# Mutations at the interface between a minibinder and a FeoA family protein

The target is a FeoA family protein from Thermodesulfobacteriota.

Target sequence: MKRMSLADLQRGKKYLITGYRETVSGYGDKLFKMGFVEGTPVQLAPVALKDPVVVEVRGSRIALRKNEAQLVYVKEVSDA

Starting binder sequence: GPVLDARLESAGDTFTVYYRFESSRGIRDRTLTARGKNVRLLRAEQLEDDIVAFTFLRESDGEVFRIKQLDLPANQ

Predicted starting complex, target first:
Amino acid sequence: MKRMSLADLQRGKKYLITGYRETVSGYGDKLFKMGFVEGTPVQLAPVALKDPVVVEVRGSRIALRKNEAQLVYVKEVSDA
Amino acid sequence: GPVLDARLESAGDTFTVYYRFESSRGIRDRTLTARGKNVRLLRAEQLEDDIVAFTFLRESDGEVFRIKQLDLPANQ
């Protein structure tokens, strides 16, 4: 099984950003500016459908197309 | 650059924004589809070359909410 990404989020579950797929140019810097930093909590936004994926991260709602969402890795966390 | 055109169409409990903007890579025609009933588009603005933000009103409860759409260059 390959790593779980933002494209795999399930409604009502909580996740942490674990990294992103290395790319040819500064895509990582752009993702970092949007708040996709390792260790940051993320969850599916209530308005989300399958494509684009709409996530809540650092108080913002960010829409990513599926091919963009697949670049950002996550892990599921237990409820507190 | 400014958003050149934006409009919203509803279908059941979803809505789609059709928008056009000018980036450093040329003029782009894009869509954003999301869940919501009776949603109006209040504003569309380009924040950066690859980010367009939309502000919406949900008429049922008066909530105003925002979605920032990424538009990264062609895949790598």

The structures and binding effects below all come from a structure prediction model, not from measurement, and real binding may differ.

## Round 1: aspartate at 35 and 48, threonine at 68

Introducing aspartate in place of Arg35, aspartate in place of Glu48 and threonine in place of Lys68 is predicted to lower binding relative to the starting design, the first incumbent. In strand 3, Asp35 keeps the backbone pairing with the target's Val47 and the packing on Val47 and Leu49. In strand 4, Asp48 moves its salt bridge from the target's Lys33 to Lys30. In strand 6, Thr68 keeps its backbone pairing but loses contact with the target's Met34, perhaps because it is shorter than lysine. The incumbent stays.

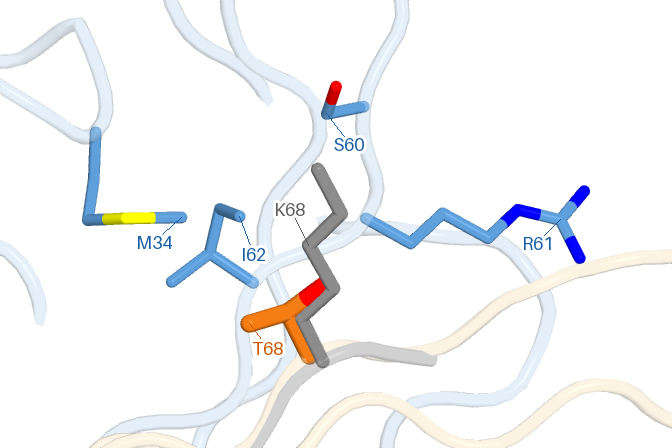
Threonine in place of Lys68, with the old side chain in gray, the new one in orange and the target's Met34, Ser60, Arg61 and Ile62 in blue. Only one of the repeated predictions is pictured each time, with dashes for its possible hydrogen bonds; the text follows the consensus of the predictions, so the two can differ.

## Round 2: leucine at 65, lysine at 71, histidine at 73

Given leucine in place of Phe65, lysine in place of Asp71 and histidine in place of Pro73, the variant is expected to roughly equal the incumbent in binding the target. Leu65, in strand 6, touches the target's Val47 and Arg61 as lightly as Phe65 did. In the loop that follows, Asp71 paired with the target's Arg65, while Lys71 pairs with Glu68, as its opposite charge allows. His73 adds a hydrogen bond to the target's Tyr27. Elsewhere, Leu32 and Ala34 lose their packing. The incumbent stays.

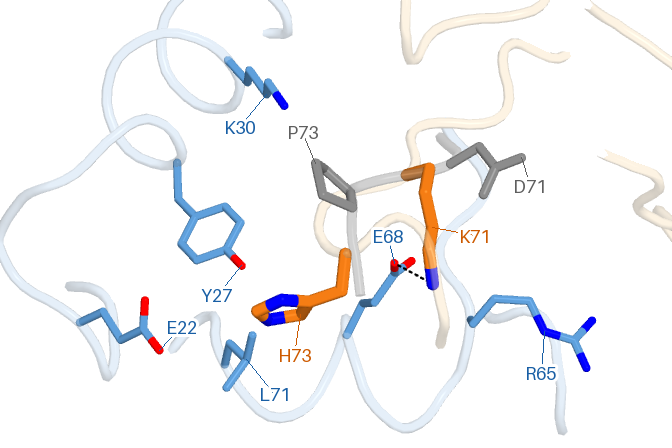
Histidine in place of Pro73 and lysine in place of Asp71, with the target's Glu22, Tyr27, Lys30, Arg65, Glu68 and Leu71.

## Round 3: serine at 35, isoleucine at 70, phenylalanine at 72

Once serine replaces Arg35, isoleucine replaces Leu70 and phenylalanine replaces Leu72, the interaction with the target is predicted to be severely undermined. Ser35 gains a side-chain hydrogen bond to the backbone of the target's Val47 but no longer packs on that residue, probably because serine is so much smaller than arginine. Ile70, in strand 6, loses its backbone pairing with the target's Ala63. In the loop, Phe72 reaches the target's Tyr27 and Leu64 but gives up a backbone hydrogen bond to Glu68. The incumbent stays.

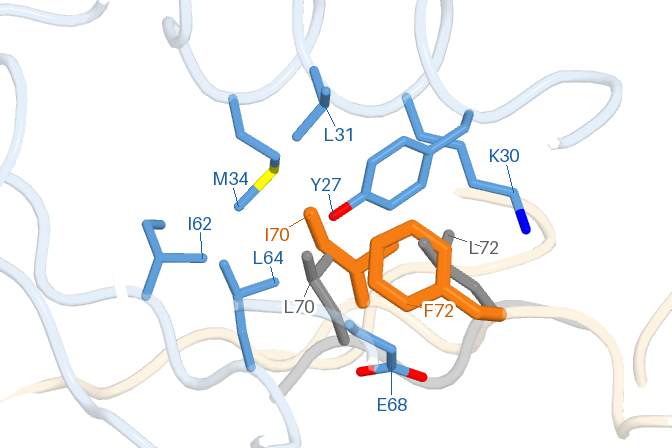
Isoleucine in place of Leu70 and phenylalanine in place of Leu72, with the target's Tyr27, Lys30, Leu31, Met34, Ile62, Leu64 and Glu68.

## Round 4: asparagine at 35, tyrosine at 65, leucine at 67

From what the model says, asparagine in place of Arg35, tyrosine in place of Phe65 and leucine in place of Ile67 likely diminish binding by a wide margin. Asn35 keeps its packing on the target's Leu49 but loses both the backbone pairing and the packing with Val47, and asparagine's shorter side chain may be part of the reason. Tyr65 retains only a light touch on the target's Arg61. Leu67, in strand 6, packs more firmly on Arg61 and Ala63, yet Thr14 and Ala34 lose their contacts. The incumbent stays.

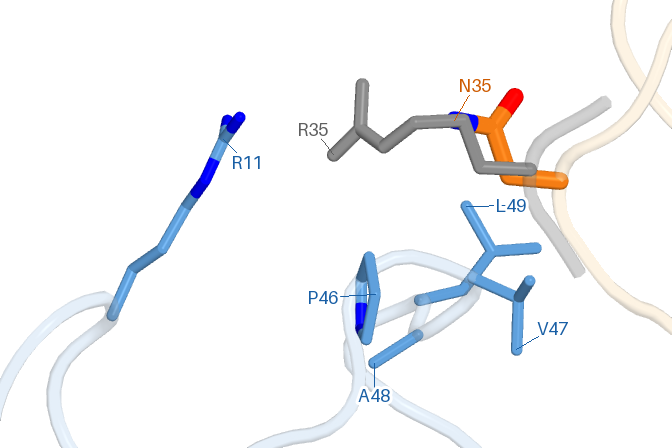
Asparagine in place of Arg35, with the target's Arg11, Pro46, Val47, Ala48 and Leu49.

## Round 5: isoleucine at 70, glutamate at 71, valine at 73

Isoleucine in place of Leu70, glutamate in place of Asp71 and valine in place of Pro73 are predicted to have about no effect on binding. Ile70 keeps every contact that Leu70 made, as might be expected of a side chain of the same size and greasiness. Glu71 exchanges the salt bridge with the target's Arg65 for a backbone hydrogen bond to Lys30. Val73 packs on the target's Tyr27, and its backbone bonds to Glu68. The incumbent stays.

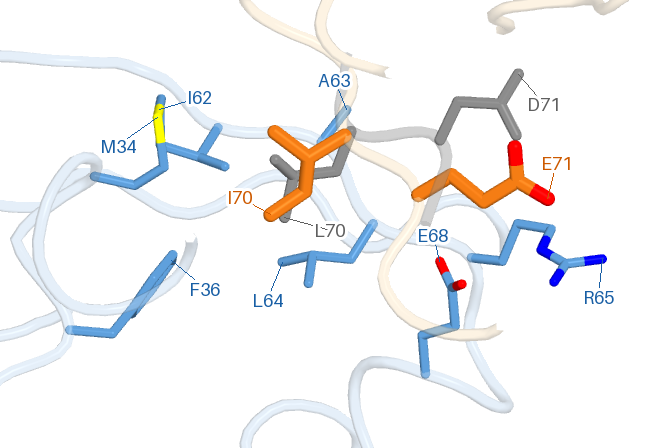
Isoleucine in place of Leu70 and glutamate in place of Asp71, with the target's Met34, Phe36, Ile62, Ala63, Leu64, Arg65 and Glu68.

## Round 6: lysine at 32, histidine at 48, asparagine at 69

Against the incumbent, lysine in place of Leu32, histidine in place of Glu48 and asparagine in place of Gln69 are predicted to leave the binder a far poorer one. The model settles on no trustworthy placement, so no new contacts can be read. In the incumbent, Leu32 packs on the target's Pro52, Glu48 pairs with Lys33, and Gln69 bonds to the backbone of Ala63. Histidine lacks glutamate's negative charge, which may matter opposite a lysine. The incumbent stays.

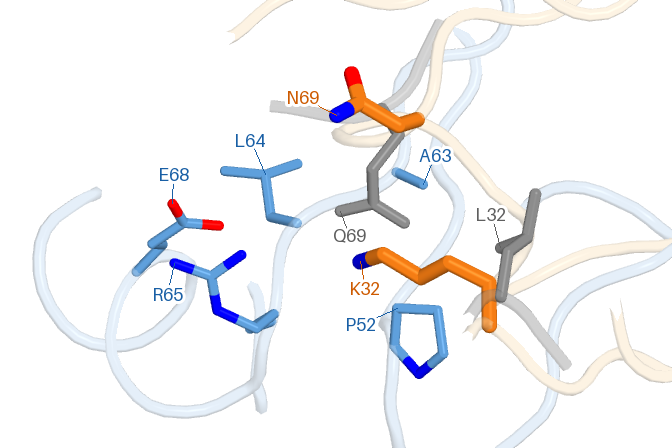
Asparagine in place of Gln69 and lysine in place of Leu32, laid onto the earlier design's pose, with the target's Pro52, Ala63, Leu64, Arg65 and Glu68.

## Round 7: tyrosine at 14, aspartate at 66, glutamate at 71

Introducing tyrosine in place of Thr14, aspartate in place of Arg66 and glutamate in place of Asp71 is predicted to lower binding to the target. Tyr14, in strand 2, still packs on the target's Leu49. Asp66, in strand 6, still grazes Arg61, and Glu71 keeps the salt bridge with Arg65. The contacts therefore do not explain the loss. The incumbent stays.

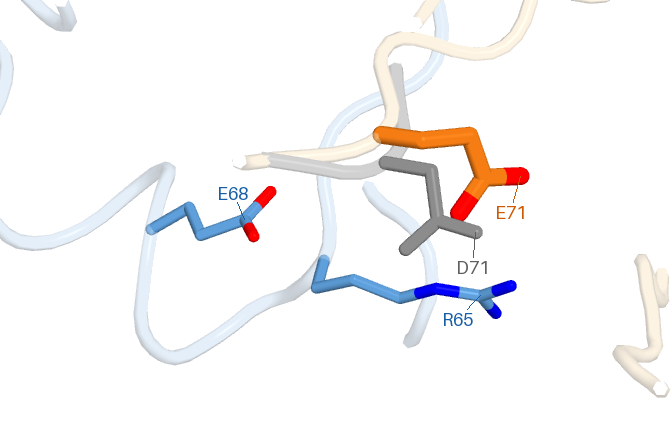
Glutamate in place of Asp71, with the target's Arg65 and Glu68.

## Round 8: aspartate at 48, leucine at 68, arginine at 69

Given aspartate in place of Glu48, leucine in place of Lys68 and arginine in place of Gln69, the variant is expected to fall far short of the incumbent in binding the target. Asp48 holds the salt bridge with the target's Lys33. Leu68 keeps its backbone pairing but no longer packs on Ile62. Arg69 gains a salt bridge with the target's Glu68, but it also sits near Arg65, where like charges may repel. The incumbent stays.

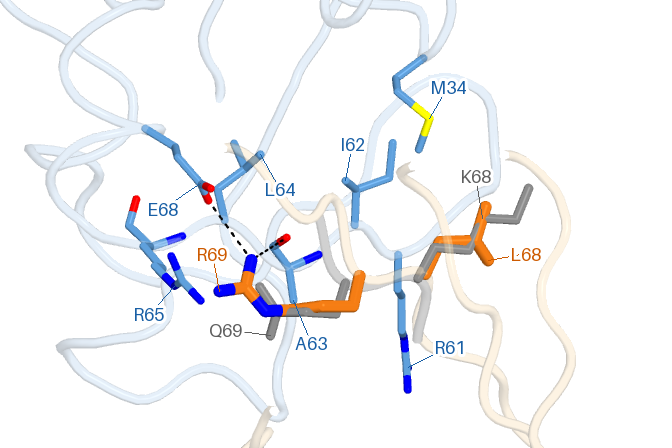
Leucine in place of Lys68 and arginine in place of Gln69, with the target's Met34, Arg61, Ile62, Ala63, Leu64, Arg65 and Glu68.

## Round 9: aspartate at 35, threonine at 51, tyrosine at 70

Once aspartate replaces Arg35, threonine replaces Ile51 and tyrosine replaces Leu70, the interaction with the target is predicted to be severely undermined. Again the model gives no reliable placement. What is at stake is the incumbent's packing: Ile51, in strand 5, on the target's Met34, and Leu70 on Met34, Ile62 and Leu64. Tyrosine is bulkier and more polar than leucine, which may suit that greasy patch poorly. The incumbent stays.

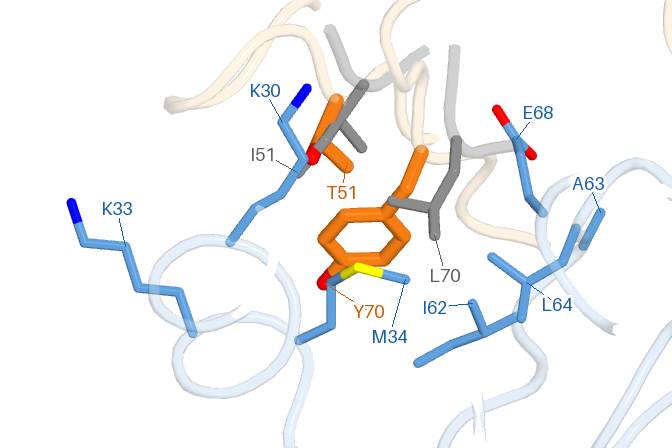
Tyrosine in place of Leu70 and threonine in place of Ile51, with the target's Lys30, Lys33, Met34, Ile62, Ala63, Leu64 and Glu68.

## Round 10: arginine at 22, proline at 70, proline at 74

From what the model says, arginine in place of Glu22, proline in place of Leu70 and proline in place of Ala74 likely have about no effect on binding. Positions 22 and 74 make no lasting contact with the target before or after. Pro70 still packs on the target's Met34 and Leu64 but loses Ile62 and the backbone pairing with Ala63. The contacts do not show why these losses cost so little. The incumbent stays.

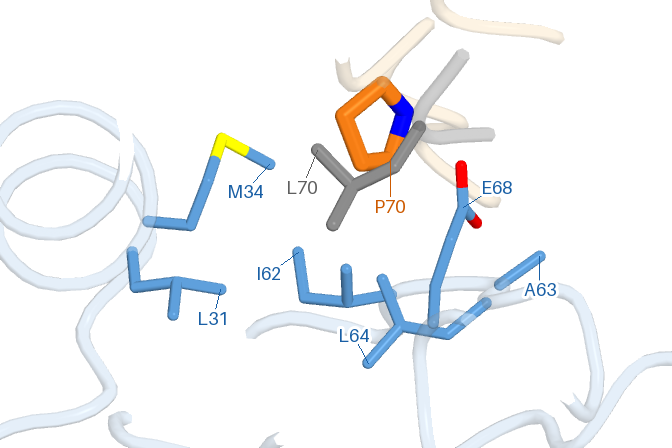
Proline in place of Leu70, with the target's Leu31, Met34, Ile62, Ala63, Leu64 and Glu68.

## Round 11: asparagine at 50, phenylalanine at 70, alanine at 72

Asparagine in place of Asp50, phenylalanine in place of Leu70 and alanine in place of Leu72 are predicted to weaken binding. Asn50, in a loop, loses the salt bridge with the target's Lys30. Phe70 spreads onto Tyr27, Lys30 and Leu31 but leaves Ile62. Ala72 keeps its contacts with Glu68 and loses those with Lys30. With gains and losses mixed, the contacts do not settle the cause. The incumbent stays.

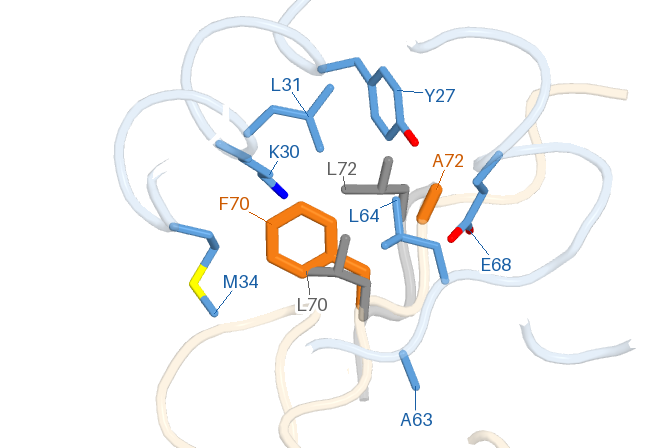
Phenylalanine in place of Leu70 and alanine in place of Leu72, with the target's Tyr27, Lys30, Leu31, Met34, Ala63, Leu64 and Glu68.

## Round 12: phenylalanine at 50, leucine at 65, phenylalanine at 72

Against the incumbent, phenylalanine in place of Asp50, leucine in place of Phe65 and phenylalanine in place of Leu72 are predicted to leave the binder a better one. Phe50 gives up the salt bridge with the target's Lys30 and only grazes it, though the backbone of neighboring Asp49 now bonds to that lysine. Leu65 touches the target as lightly as before. Phe72 keeps its contacts with Lys30 and Glu68 and adds Tyr27 and Leu31, perhaps helped by its larger aromatic ring. This variant becomes the incumbent.

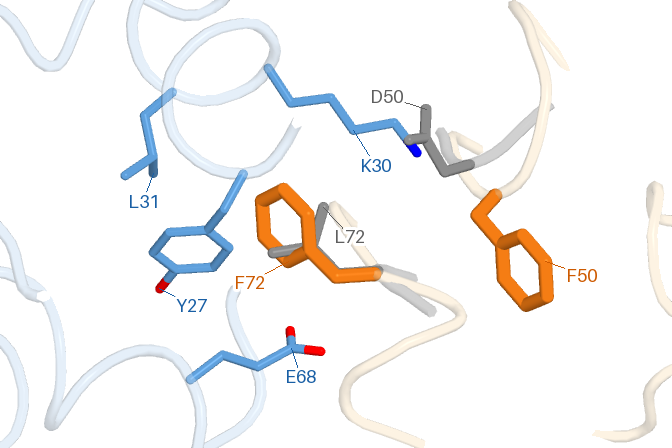
Phenylalanine in place of Leu72 and in place of Asp50, with the target's Tyr27, Lys30, Leu31 and Glu68.

## Round 13: histidine at 32, isoleucine at 70, serine at 75

Introducing histidine in place of Leu32, isoleucine in place of Leu70 and serine in place of Asn75 is predicted to lower binding to the target. His32, in strand 3, only brushes the target's Pro52, where Leu32 packed. Histidine's polarity may suit that proline less well. Ile70 keeps its contacts and adds Leu64, while Ser75, in the final loop, trades packing on Glu68 for a hydrogen bond. The round 12 design stays the incumbent.

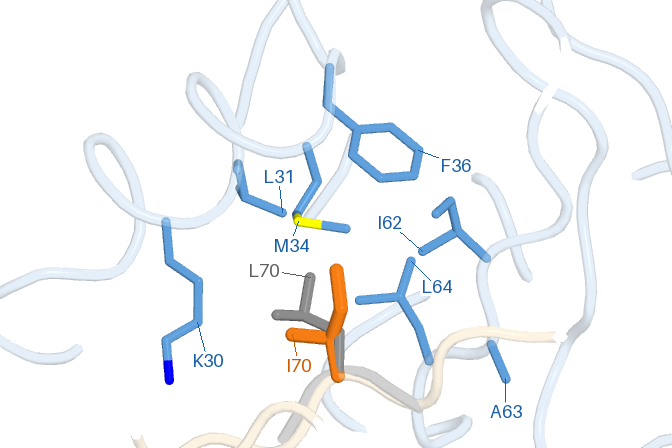
Isoleucine in place of Leu70, with the target's Lys30, Leu31, Met34, Phe36, Ile62, Ala63 and Leu64.

## Round 14: asparagine at 50, threonine at 68, leucine at 69

Given asparagine in place of Phe50, threonine in place of Lys68 and leucine in place of Gln69, the variant is expected to fall short of the incumbent in binding the target. Asn50 loses its faint touch on the target's Lys30. Thr68 keeps the backbone pairing but not the packing on Ile62. Leu69 gains Pro52 but loses the hydrogen bond to the backbone of Ala63, which its nonpolar side chain cannot make. Glu48 also loses its salt bridge with Lys33. The incumbent stays.

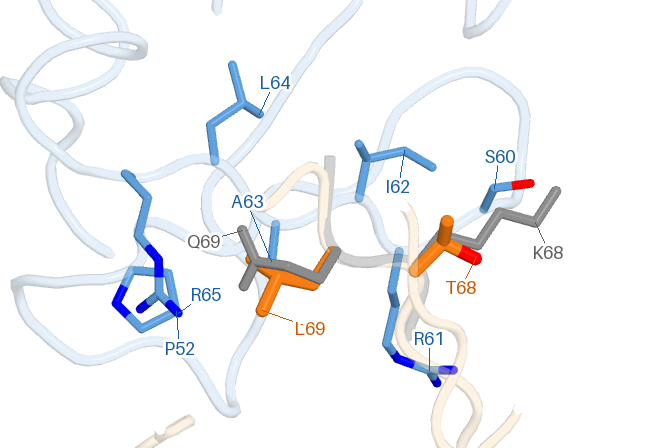
Leucine in place of Gln69 and threonine in place of Lys68, with the target's Pro52, Ser60, Arg61, Ile62, Ala63, Leu64 and Arg65.

## Round 15: threonine at 51, isoleucine at 65, serine at 72

Once threonine replaces Ile51, isoleucine replaces Leu65 and serine replaces Phe72, the interaction with the target is predicted to be strengthened. Thr51 turns a light touch into a hydrogen bond with the target's Lys30, which its polar side chain may favor. Ile65 now packs on Val47 and Arg61. Ser72 keeps only Tyr27 of Phe72's contacts, but nearby Leu70 gains Leu31 and a backbone hydrogen bond to Tyr27, and Glu48 adds a salt bridge with Lys30. This variant becomes the incumbent.

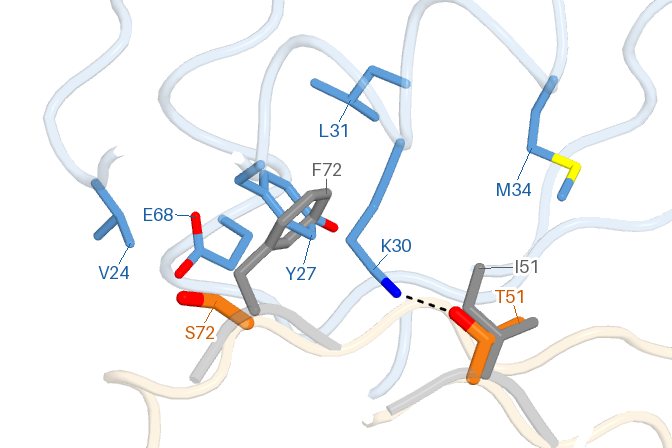
Serine in place of Phe72 and threonine in place of Ile51, with the target's Val24, Tyr27, Lys30, Leu31, Met34 and Glu68.

## Round 16: valine at 67, tryptophan at 69, glutamate at 70

From what the model says, valine in place of Ile67, tryptophan in place of Gln69 and glutamate in place of Leu70 likely diminish binding by a wide margin. No dependable placement emerges. In the incumbent, Ile67 packs on the target's Arg61, Gln69 bonds to the backbone of Ala63, and Leu70 packs on Lys30, Leu31, Met34 and Ile62. A charged glutamate is probably a poor fit among those greasy residues. The incumbent stays.

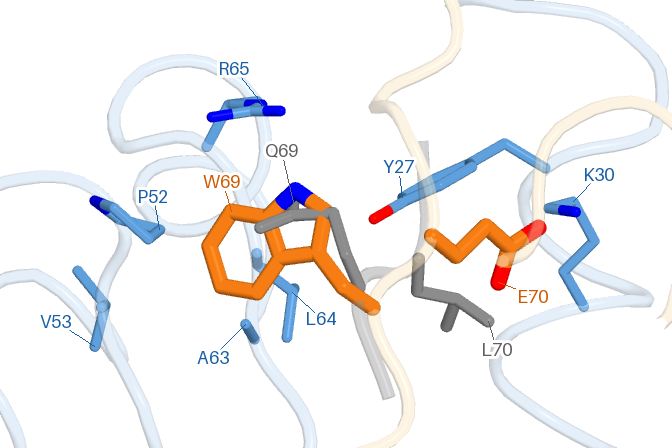
Glutamate in place of Leu70 and tryptophan in place of Gln69, laid onto the earlier design's pose, with the target's Tyr27, Lys30, Pro52, Val53, Ala63, Leu64 and Arg65.

## The final design

The round 15 design is the overall best, predicted to bind far better than the start. It differs from the start by Phe50, Thr51, Ile65 and Ser72.

Final binder sequence: GPVLDARLESAGDTFTVYYRFESSRGIRDRTLTARGKNVRLLRAEQLEDFTVAFTFLRESDGEVIRIKQLDSPANQ

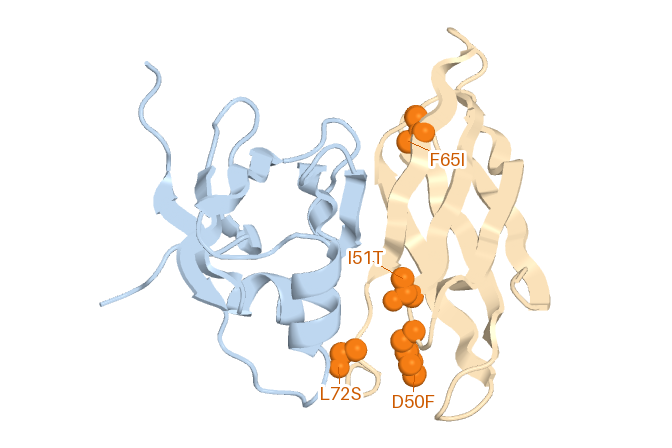
The whole final complex, with the target in pale blue, the binder in pale orange and the side chains that differ from the start as orange spheres.

## What this target wants from a binder

Mutations always came in threes, so these lessons describe positions, not proven causes.

The predictions favor an edge built from binder strands 3 and 6. Arg35 pairs with the target's Val47, and aspartate, serine and asparagine there all appear only in losing variants. The same holds for replacements of Lys68 and Gln69, which line the target's Arg61 to Ala63. Position 70 wants a greasy side chain: leucine is safest, isoleucine gives mixed results, proline is tolerated once, and phenylalanine, tyrosine and glutamate appear only in losses. Leucine at 32 is favored beside Pro52 over lysine or histidine.

Near the target's Lys30 and Lys33, the predictions favor glutamate at 48. Threonine at 51 is in the best design but also in a failed one, so its value depends on its companions. Position 50 does not need its negative charge, since phenylalanine is in both improvements, while asparagine appears only in losses. At 65, isoleucine is in the best design and tyrosine only in a loss. Position 72 is adaptable, ending as serine, and 71 and 73 tolerate several changes.

The things to avoid are charge at position 70, loss of negative charge at 48, and replacing Arg35, Lys68 or Gln69 without strong reason.